An antibody Fv against a DUF1488 family protein: mutation notes

A single tryptophan stands out at this site, a broad aromatic surface on a loop, next to a helix that ends in charged residues. The target is a DUF1488 family protein from unclassified Caballeronia, and the binder is an antibody Fv with two chains, VH and VL. Structures and rankings alike come from a structure prediction model; no assay has measured any of this binding.

Target sequence: MELPINQPPLRLTKRGVEFSVMRNNQSIACVMKIEALQQFFWLEPSAADQRILRCFLDGRARIFAVAERKTPICSDNSILLTAKDFRRH

Starting design: VH: QVQLQESGPGLVAPSQSLSITCTVSGFSHTSNADNWVRQPPGKGLEWLGMILSDGYEGYNSALKSRLSISKDNSKSQVFLKMNSLHTDDTARYYCAREEPPVIEYWGQGTTLTVSS VL: DIVLTQSPASLSASVGETVTITCRASGNVGNRFAWYQQKQGKSPQLLVYSADELADGVPSRFSGSGSGTQYSLKINSLQPEDFGSYYCQHFYDFPRTFGGGTKLEIK

Structure prediction before any mutation:
């Protein structure tokens, strides 16, 4: 039996949206700053928690791609995604 | 390269409805939204609204009771509808693609004249 | 709604001069702020995003600055191709809004 949701739960904290990526069978903790969601994913500044998490989920393909770029080879540290990580230049 | 082209009726009578189509070609490698902006003759730019690739919509507060934005992804088209037209709605209407954090690609615009 | 008050509404300058256009927001918009150039008869084109980042292909004589509620676009050593209209816009909240525009004319 396969569960409808296969991903770790997302958590919204004061640091931002907490999530994980898998690398070499290791779970690497990541935090997406709210400011990055506002700038690059159309999040309004007074959004309720459910809206914030929906915004993250709608943009997750790009967010995960950016997170994977920041964890290239041998990092055990948590990864912080900021607005800078989504800039074109 | 993303390209946008607007097409609309050109001339419409007051109290009628406007429908303008934006046809988008080219591929975006990032999340995006399509915006509608108008410019009355000799005047500035006015944001009308937007639709995200996932269907989320946002509208100009003063105009939202008269506006509707929709899209047909299979045809790569975005639609602007505006009801209850006034002569003040005479303007050049642009569609524009936002690739965050800003609007980067603009169509050439299409002129709407609202006149009896 | 956040209102952007752009000044001056028009300005005349000569080639070679330096000019500054300002935009005041009615609320804090941070770096969610851009400048556009519109030449006569053409669509707007992005000049500056994130308050101070130049778009691709924009000459370095353009610069943006500001934060919070006060923003400026500076054009050093004006060239003939710089005459036209300039608009600020914010991306902080919905609705997005534009400033009223500045028409830059050759003296």
């Amino acid at each position: 039996m396969e569960l409808p949701i296969n991903q770790p739960p997302l958590r919204l904290t004061k640091r931002g949206v907490e999530f994980s990526v898998m690398r070499n069978n290791q779970s690497i903790a990541c935090v997406m700053k709210i400011e990055a969601l506002q700038q690059f994913f159309w999040l309004e500044p007074s959004a309720a928690d459910q809206r914030i998490l929906r915004c993250f989920l709608d943009g997750r393909a790009r967010i995960f791609a950016v997170a994977e770029r920041k964890t290239p080879i041998c990092s055990d540290n948590s990864i912080l995604l900021t607005a800078k990580d989504f800039r074109r230049h | 390269q993303v390209q946008l082209q607007e097409s609309g009726p050109g001339l419409v009578a007051p109290s009628q409805s406007l429908s303008i189509t934006c046809t988008v070609s080219g591929f975006s490698h990032t999340s995006n939204a399509d915006n509608w902006v108008r410019q009355p003759p000799g005047k500035g730019l006015e944001w009308l609204g937007m639709i995200l690739s996932d269907g989320y919509e946002g509208y100009n507060s003063a105009l939202k009771s008269r506006l509707s934005i929709s899209k047909d992804n299979s045809k790569s088209q975005v639609f602007l509808k505006m009801n209850s037209l006034h002569t003040d709605d005479t303007a050049r209407y642009y569609c524009a693609r936002e690739e965050p954090p800003v609007i980067e690609y603009w169509g050439q615009g299409t002129t709407l004249t609202v006149s009896s | 709604d956040i209102v952007l008050t752009q000044s001056p509404a028009s300005l005349s300058a000569s080639v070679g001069e330096t000019v500054t256009i300002t935009c005041r927001a009615s609320g804090n918009v941070g770096n969610r702020f851009a400048w556009y150039q519109q030449k006569q008869g053409k669509s707007p084109q992005l000049l500056v995003y994130s308050a101070d980042e130049l778009a691709d292909g924009v000459p370095s004589r353009f610069s943006g600055s500001g934060s919070g509620t006060q923003y400026s676009l500076k054009i050093n050593s004006l060239q003939p191709e710089d005459f036209g209209s300039y608009y600020c816009q914010h991306f902080y909240d919905f609705p997005r809004t534009f400033g009223g525009g500045t028409k830059l004319e050759i003296k």

Residues are numbered sequentially along each chain, not by an antibody scheme. The tryptophan is target W42. In the starting design, VH surrounds it with S31 and A33 from CDR-H1, M50 and L52 from CDR-H2, and E98 and P100 from CDR-H3, while VL adds F94 from CDR-L3. Beside W42 lie target F40 and P45. Around them are polar and charged target residues: Q38, Q39, E44, R51, D58, R62 and R88. One feature looks awkward: VH D54 sits close to target D58, and both are negative.

1. The mutant VH P100S changes a CDR-H3 residue at the center of the interface, and it ranks far better than the starting design. P100 lies against target F40 and W42; S100 only grazes W42, and M50 also loses its contact there. In exchange, CDR-H2 engages the helix: S53 hydrogen-bonds to D58, D54 forms a salt bridge with R51, and Y56 rests on E44. The smaller serine may give the neighboring loop room to make these polar contacts. P100S is carried forward as the running best.

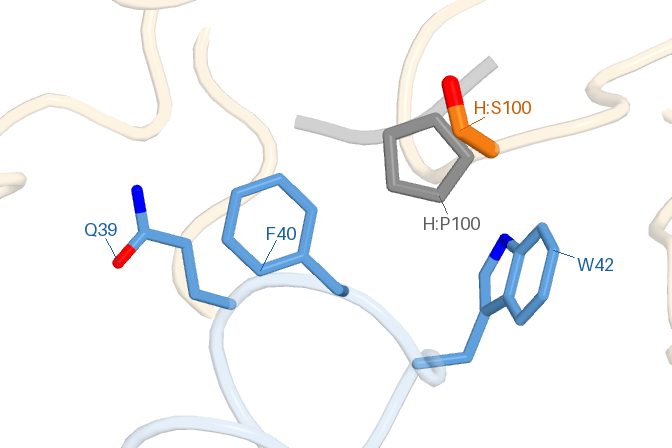
VH P100S in close-up, with the old side chain gray, the new one orange, and target residues Q39, F40 and W42 blue. Throughout, dashed lines are the polar contacts of just the one model drawn; the description keeps to bonds found in a majority of the models.

2. The mutant VH E98S/V102P alters two more CDR-H3 positions and ranks better than the running best. E98 hydrogen-bonds to W42 and lies against it, whereas S98 hardly reaches it. V102 has no steady target contact, and P102 makes only slight ones with W42 and R88. Elsewhere M50 returns to W42 and E99 settles against R62, though D54 gives up its salt bridge with R51. Removing a charged side chain from beside an aromatic one may help, but the two mutations are not separated. Both join the running best.

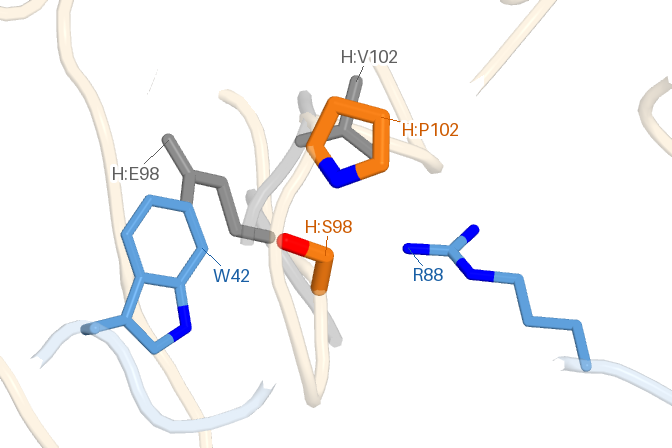
VH E98S/V102P in close-up, with target residues W42 and R88.

3. The mutant VH S31N/S98R with VL N31R ranks far worse than the running best. VH N31 actually gains contacts, hydrogen-bonding to D58 and R62 and touching W42 and G59, and R98 lies against W42. On the light chain, however, N31 loses its hydrogen bond to Q39, and R31 ends up near R87, another positive charge. E99 also loses its salt bridge with R62. Repulsion between the two arginines is a likely contributor, though the three mutations cannot be told apart. The running best stands.

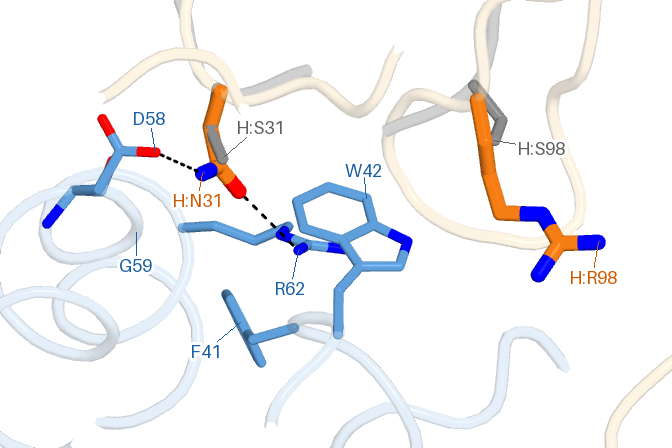
VH S31N/S98R in close-up, with target residues F41, W42, D58, G59 and R62.

4. The mutant VL Y92I/R96A, with both changes in CDR-L3, ranks worse than the running best. Y92 rests on target P45, while I92 scarcely meets it. R96 hydrogen-bonds to the backbone of W42, and A96 has no steady contact with the target. Both replacements are smaller, so they probably fall short of what the original side chains reach. Which loss matters more is unresolved, and neither mutation is kept.

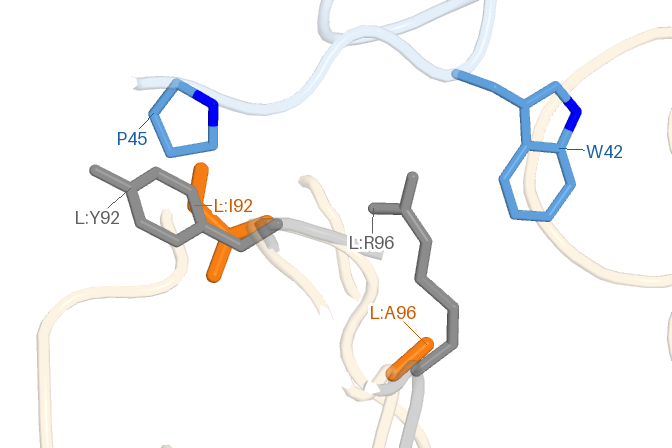
VL Y92I/R96A in close-up, with target residues W42 and P45.

5. The mutant VH S53F/S100N with VL N31Q is predicted to destabilize the complex relative to the running best. S53 hydrogen-bonds to target D58, but F53 hardly touches it, plausibly because phenylalanine has no polar side-chain group to offer. N100 trades contact with F40 and a backbone hydrogen bond to R88 for a hydrogen bond to R62. VL Q31 loses the bond that N31 makes to Q39. E99 lets go of R62, while D54 and Y56 pick up contacts with R54. The result belongs to the combination, and the running best is unchanged.

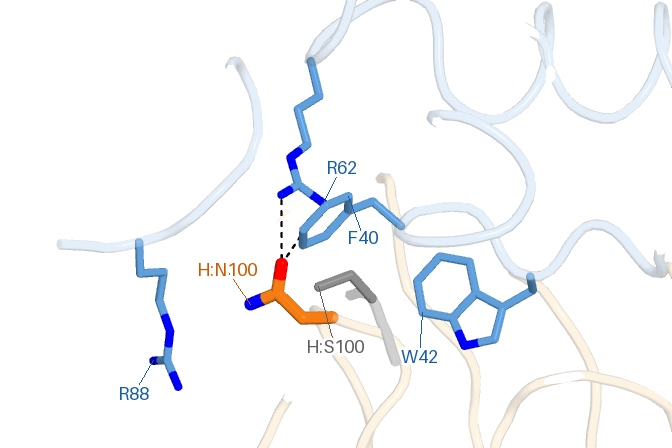
VH S100N in close-up, with target residues F40, W42, R62 and R88.

6. The mutant VH S98I with VL F91P ranks far worse than the running best. I98 gains contact with W42, but P91 mostly loses the contact that F91 makes with the same residue. The whole binder also shifts on the target: D54 pairs with R51 and VL D56 with R88, while S31 loses its hydrogen bond to D58 and E99 its salt bridge with R62. Proline lacks the aromatic ring of phenylalanine, which may weaken the light chain's hold on W42. With two mutations and a moved pose, blame cannot be divided. Neither is adopted.

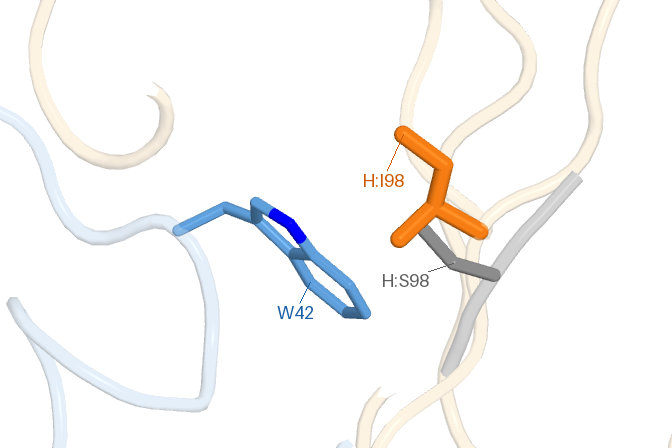
VH S98I in close-up, with target residue W42.

7. The mutant VH L52V with VL R32L ranks far worse than the running best. V52 still lies against W42, as L52 does. VL R32 hydrogen-bonds to Q38 and to the backbone of E35; L32 keeps only nonpolar contact, with Q38 and Q39. Leucine's side chain cannot hydrogen-bond, which probably suits this polar stretch of helix poorly. VH Y56 also loses its hydrogen bond to E44, and E99 its contacts with R62, despite a new D54 salt bridge with R51. Neither mutation is tested alone, and the running best remains.

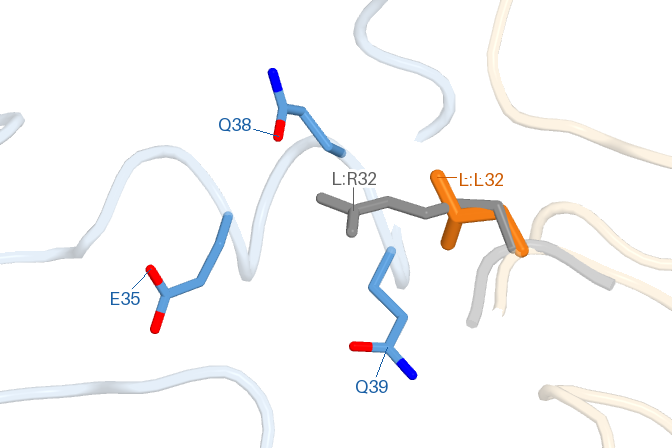
VL R32L in close-up, with target residues E35, Q38 and Q39.

8. The mutant VH L52V with VL E53Q ranks worse than the running best. V52 again keeps its contact with W42. In CDR-L2, E53 forms a salt bridge with target R87; Q53 still rests on R87 but, being neutral, cannot make that pair. The lost charge is a reasonable partial explanation. Y56 again gives up its hydrogen bond to E44, as in the other L52V mutant, while D54 gains a salt bridge with R51. The two mutations stay entangled, and neither is carried forward.

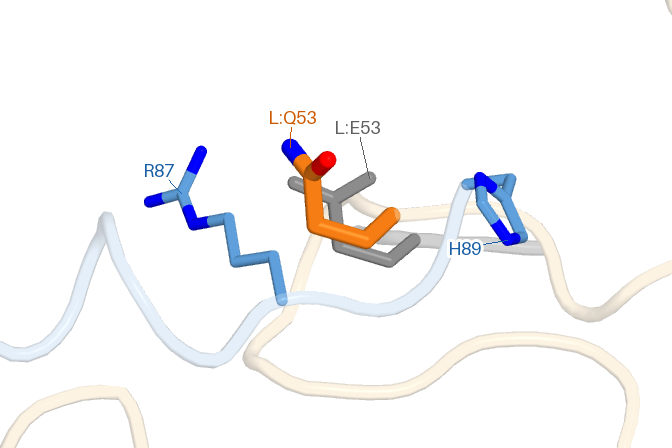
VL E53Q in close-up, with target residues R87 and H89.

9. The mutant VH A33L with VL R32Y is predicted to destabilize the complex relative to the running best. L33 stays against W42, as A33 does, but M50 loses its place there. The bulkier leucine may crowd M50. On the light chain, Y32 keeps the hydrogen bond to Q38 but not the one to the backbone of E35. E99 also separates from R62. The effects of the two mutations cannot be split, and the running best holds.

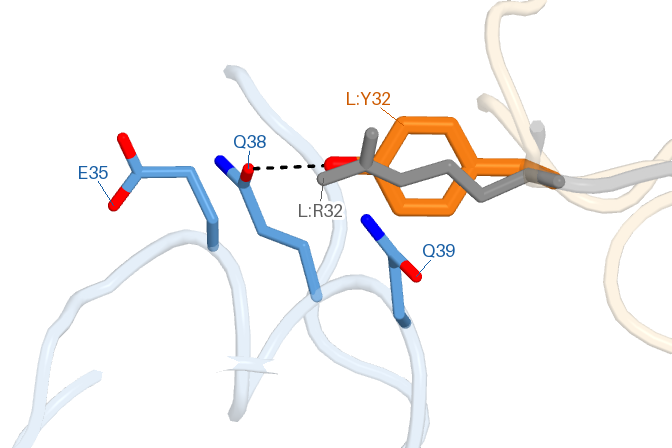
VL R32Y in close-up, with target residues E35, Q38 and Q39.

10. The mutant VH S31R/Y56F with VL F94L ranks worse than the running best. R31 looks good on its own terms: it forms a salt bridge with D58 where S31 makes only a hydrogen bond. F56 still rests on E44 and R51 but loses the hydrogen bond to E44, since phenylalanine lacks tyrosine's hydroxyl. L94 drops the contact that F94 makes with E44. The new salt bridge evidently does not make up for the rest, though the contacts do not show which change costs most. None is kept.

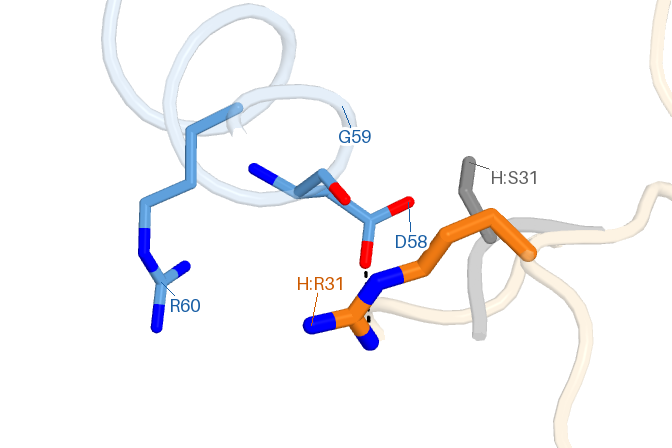
VH S31R in close-up, with target residues D58, G59 and R60.

11. The mutant VH P101F, a lone change in CDR-H3, ranks far worse than the running best. P101 touches Q39, F40 and W42 and makes a backbone hydrogen bond to R88. For F101 the model gives no placement reliable enough to read contacts from. The larger aromatic side chain probably does not fit where proline sits among these residues. Because nothing else changes, the predicted loss belongs to this mutation. P101 stays.

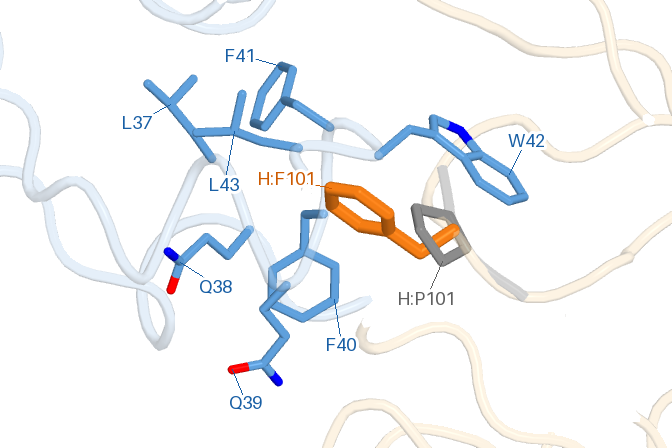
VH P101F in close-up, the variant laid onto the earlier design's pose, with target residues L37, Q38, Q39, F40, F41, W42 and L43.

12. The mutant VH S100P/P101D ranks far worse than the running best. Before the change, S100 rests on F40, P101 touches Q39, F40 and W42, and both make backbone hydrogen bonds to R88. Afterward the model cannot place the interface dependably, so there are no new contacts to compare. A negative aspartate is probably a poor match for the aromatic surface of F40 and W42. The restored proline at 100 may also contribute, and the pair does not say how much. The running best is retained.

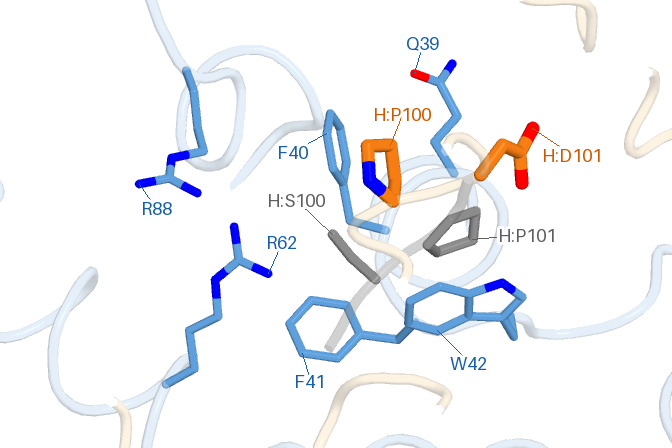
VH S100P/P101D in close-up, with target residues Q39, F40, F41, W42, R62 and R88.

13. The mutant VH P102L ranks far worse than the running best, with no other mutation to share the effect. P102 makes only slight contact with W42 and R88, and L102 keeps just a trace of the R88 contact. The larger differences lie nearby: E99 loses its salt bridge with R62, and S100 comes away from F40. Proline is more rigid than leucine, so P102 may matter mainly by holding the loop in shape. It remains in place.

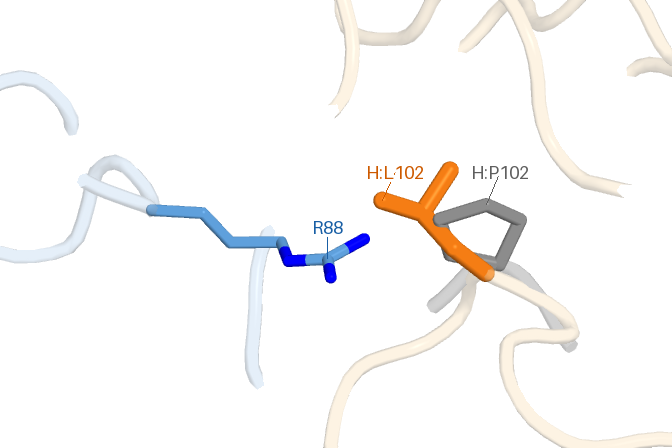
VH P102L in close-up, with target residue R88.

14. The mutant VH S100P/V102 reversion, written S100P/P102V, ranks far worse than the running best. It restores the starting residues at both positions while keeping S98. S100's contact with F40 and its backbone hydrogen bond to R88 can no longer be traced, because the predicted arrangement is too uncertain to interpret. Loss of the rigid proline at 102 is one plausible factor, but S100P changes at the same time. Neither mutation is accepted.

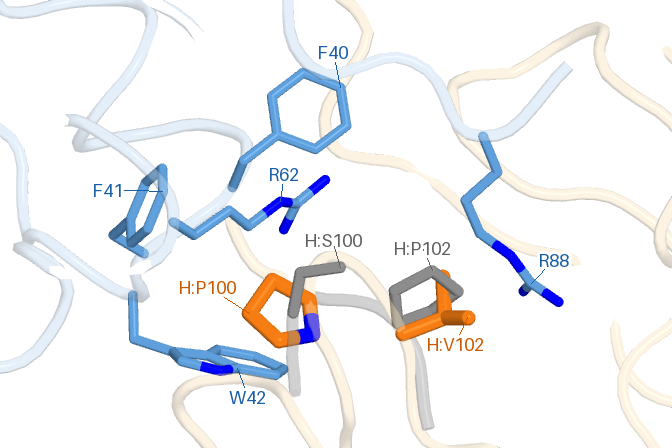
VH S100P/P102V in close-up, with target residues F40, F41, W42, R62 and R88.

15. The mutant VH S31K with VL Y92H ranks about level with the running best. K31 replaces a hydrogen bond to D58 with a salt bridge, as expected for opposite charges. H92, still aromatic, keeps its contact with P45. Small exchanges occur elsewhere: VL N31 adds a backbone hydrogen bond to Q39, while R32 loses its bond to the backbone of E35. Gains and losses seem to balance, so the running best does not change.

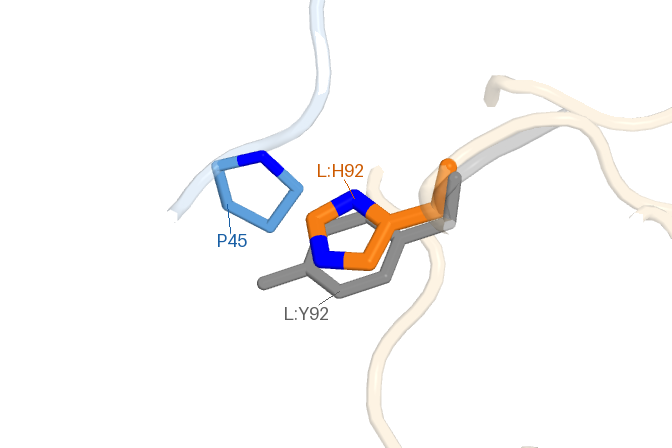
VL Y92H in close-up, with target residue P45.

16. The mutant VL F91Y leaves the predicted ranking essentially unchanged. F91 lies against W42, whereas Y91 drifts away and only brushes Q39. E99 also loses its contacts with R62, and VH S31 swaps its hydrogen bond to D58 for simple contact. R32 gains contact with Q38, but the listed losses look larger than the gains, so the contacts do not explain the near tie. F91 is retained.

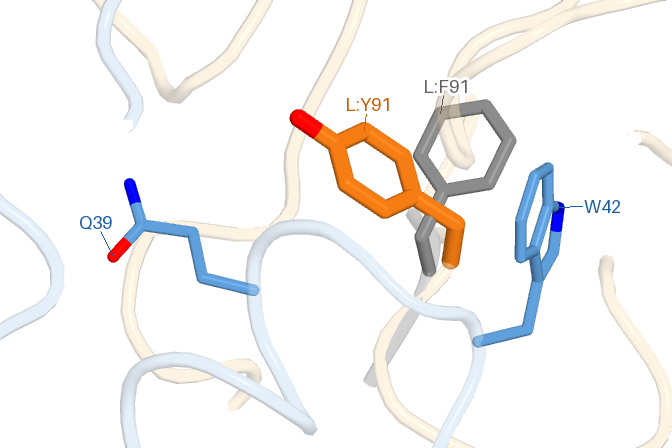
VL F91Y in close-up, with target residues Q39 and W42.

17. The mutant VH S31N with VL A55I/R96Y ranks better than the running best. VH N31 hydrogen-bonds to D58 and R62 and rests on D58 and G59, a wider reach than S31 has. VL I55 contacts R88, where A55 touches nothing steadily. Y96 gives up R96's hydrogen bond to the backbone of W42 but lies against W42 itself, a natural pairing of aromatic side chains. F94 loses E44, evidently a tolerable cost. Credit belongs to the three mutations together, and all of them enter the running best.

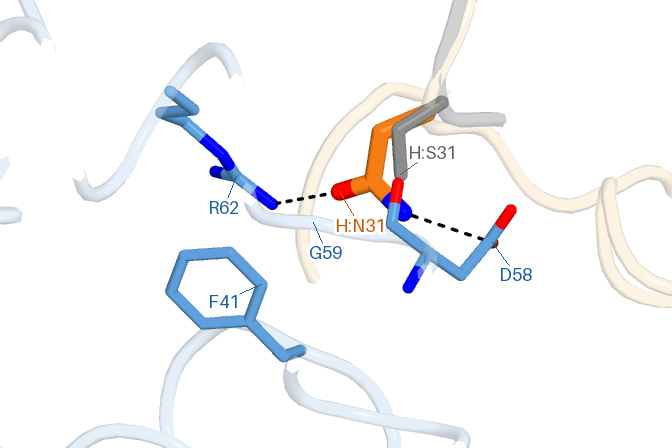
VH S31N in close-up, with target residues F41, D58, G59 and R62.

18. The mutant VH S98W ranks far worse than the running best. W98 lies against W42, which S98 hardly reaches, so the direct contact increases. Yet M50 loses its contact with W42, and E99 loses both its contact and its salt bridge with R62. The very large side chain probably displaces these neighbors. As a lone mutation, it ties the predicted loss to position 98, and S98 is kept.

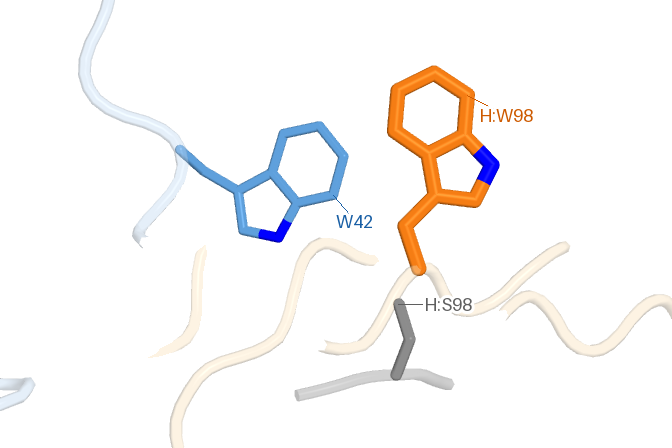
VH S98W in close-up, with target residue W42.

The overall best is therefore the design from mutant 17, which ranks far better than the starting design. It carries VH S31N/E98S/P100S/V102P and VL A55I/R96Y.

Final design: VH: QVQLQESGPGLVAPSQSLSITCTVSGFSHTNNADNWVRQPPGKGLEWLGMILSDGYEGYNSALKSRLSISKDNSKSQVFLKMNSLHTDDTARYYCARSESPPIEYWGQGTTLTVSS VL: DIVLTQSPASLSASVGETVTITCRASGNVGNRFAWYQQKQGKSPQLLVYSADELIDGVPSRFSGSGSGTQYSLKINSLQPEDFGSYYCQHFYDFPYTFGGGTKLEIK

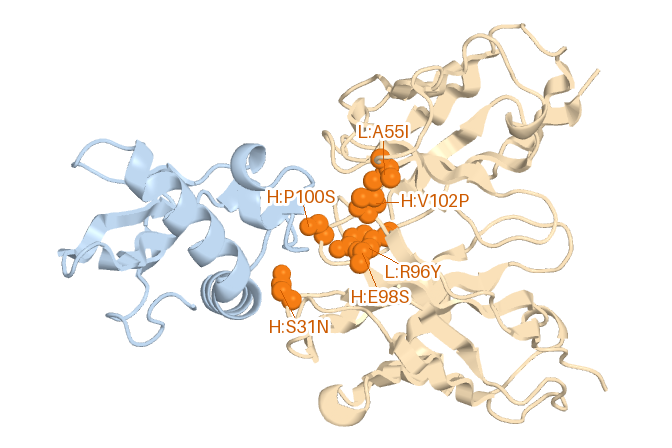
The whole final complex, with the target pale blue, the binder pale orange, and the side chains that differ from the start shown as orange spheres.

What this target wants, as far as the predictions go, is a shared grip on W42 with polar and charged contacts around it. VH A33, M50 and L52 and VL F91 and Y96 supply the nonpolar and aromatic surface. In CDR-H3, the predictions favor small S98 and S100 beside P101 and P102. Isoleucine, arginine and tryptophan at 98 all rank far worse, though only tryptophan is tested alone. More contact with W42 is thus no guarantee of a better design. Phenylalanine at 101 and leucine at 102 are each clearly disfavored by themselves.

Around this core, the side chains should match the target's charges and polar groups. VH position 31 favors a polar or positive residue facing D58, but its mutants are always combined with others, and asparagine appears in both a losing and a winning set. VH S53 also serves D58, Y56 serves E44, and E99 pairs with R62. On VL, N31 and R32 suit Q39 and Q38, E53 suits R87, and an aromatic residue at 92 suits P45. The predictions advise against placing a positive charge near R87 or trading these polar side chains for nonpolar ones, with some doubt, since those changes are never tested alone. VH D54 still sits near D58 with the same charge, an unresolved weakness in the final model.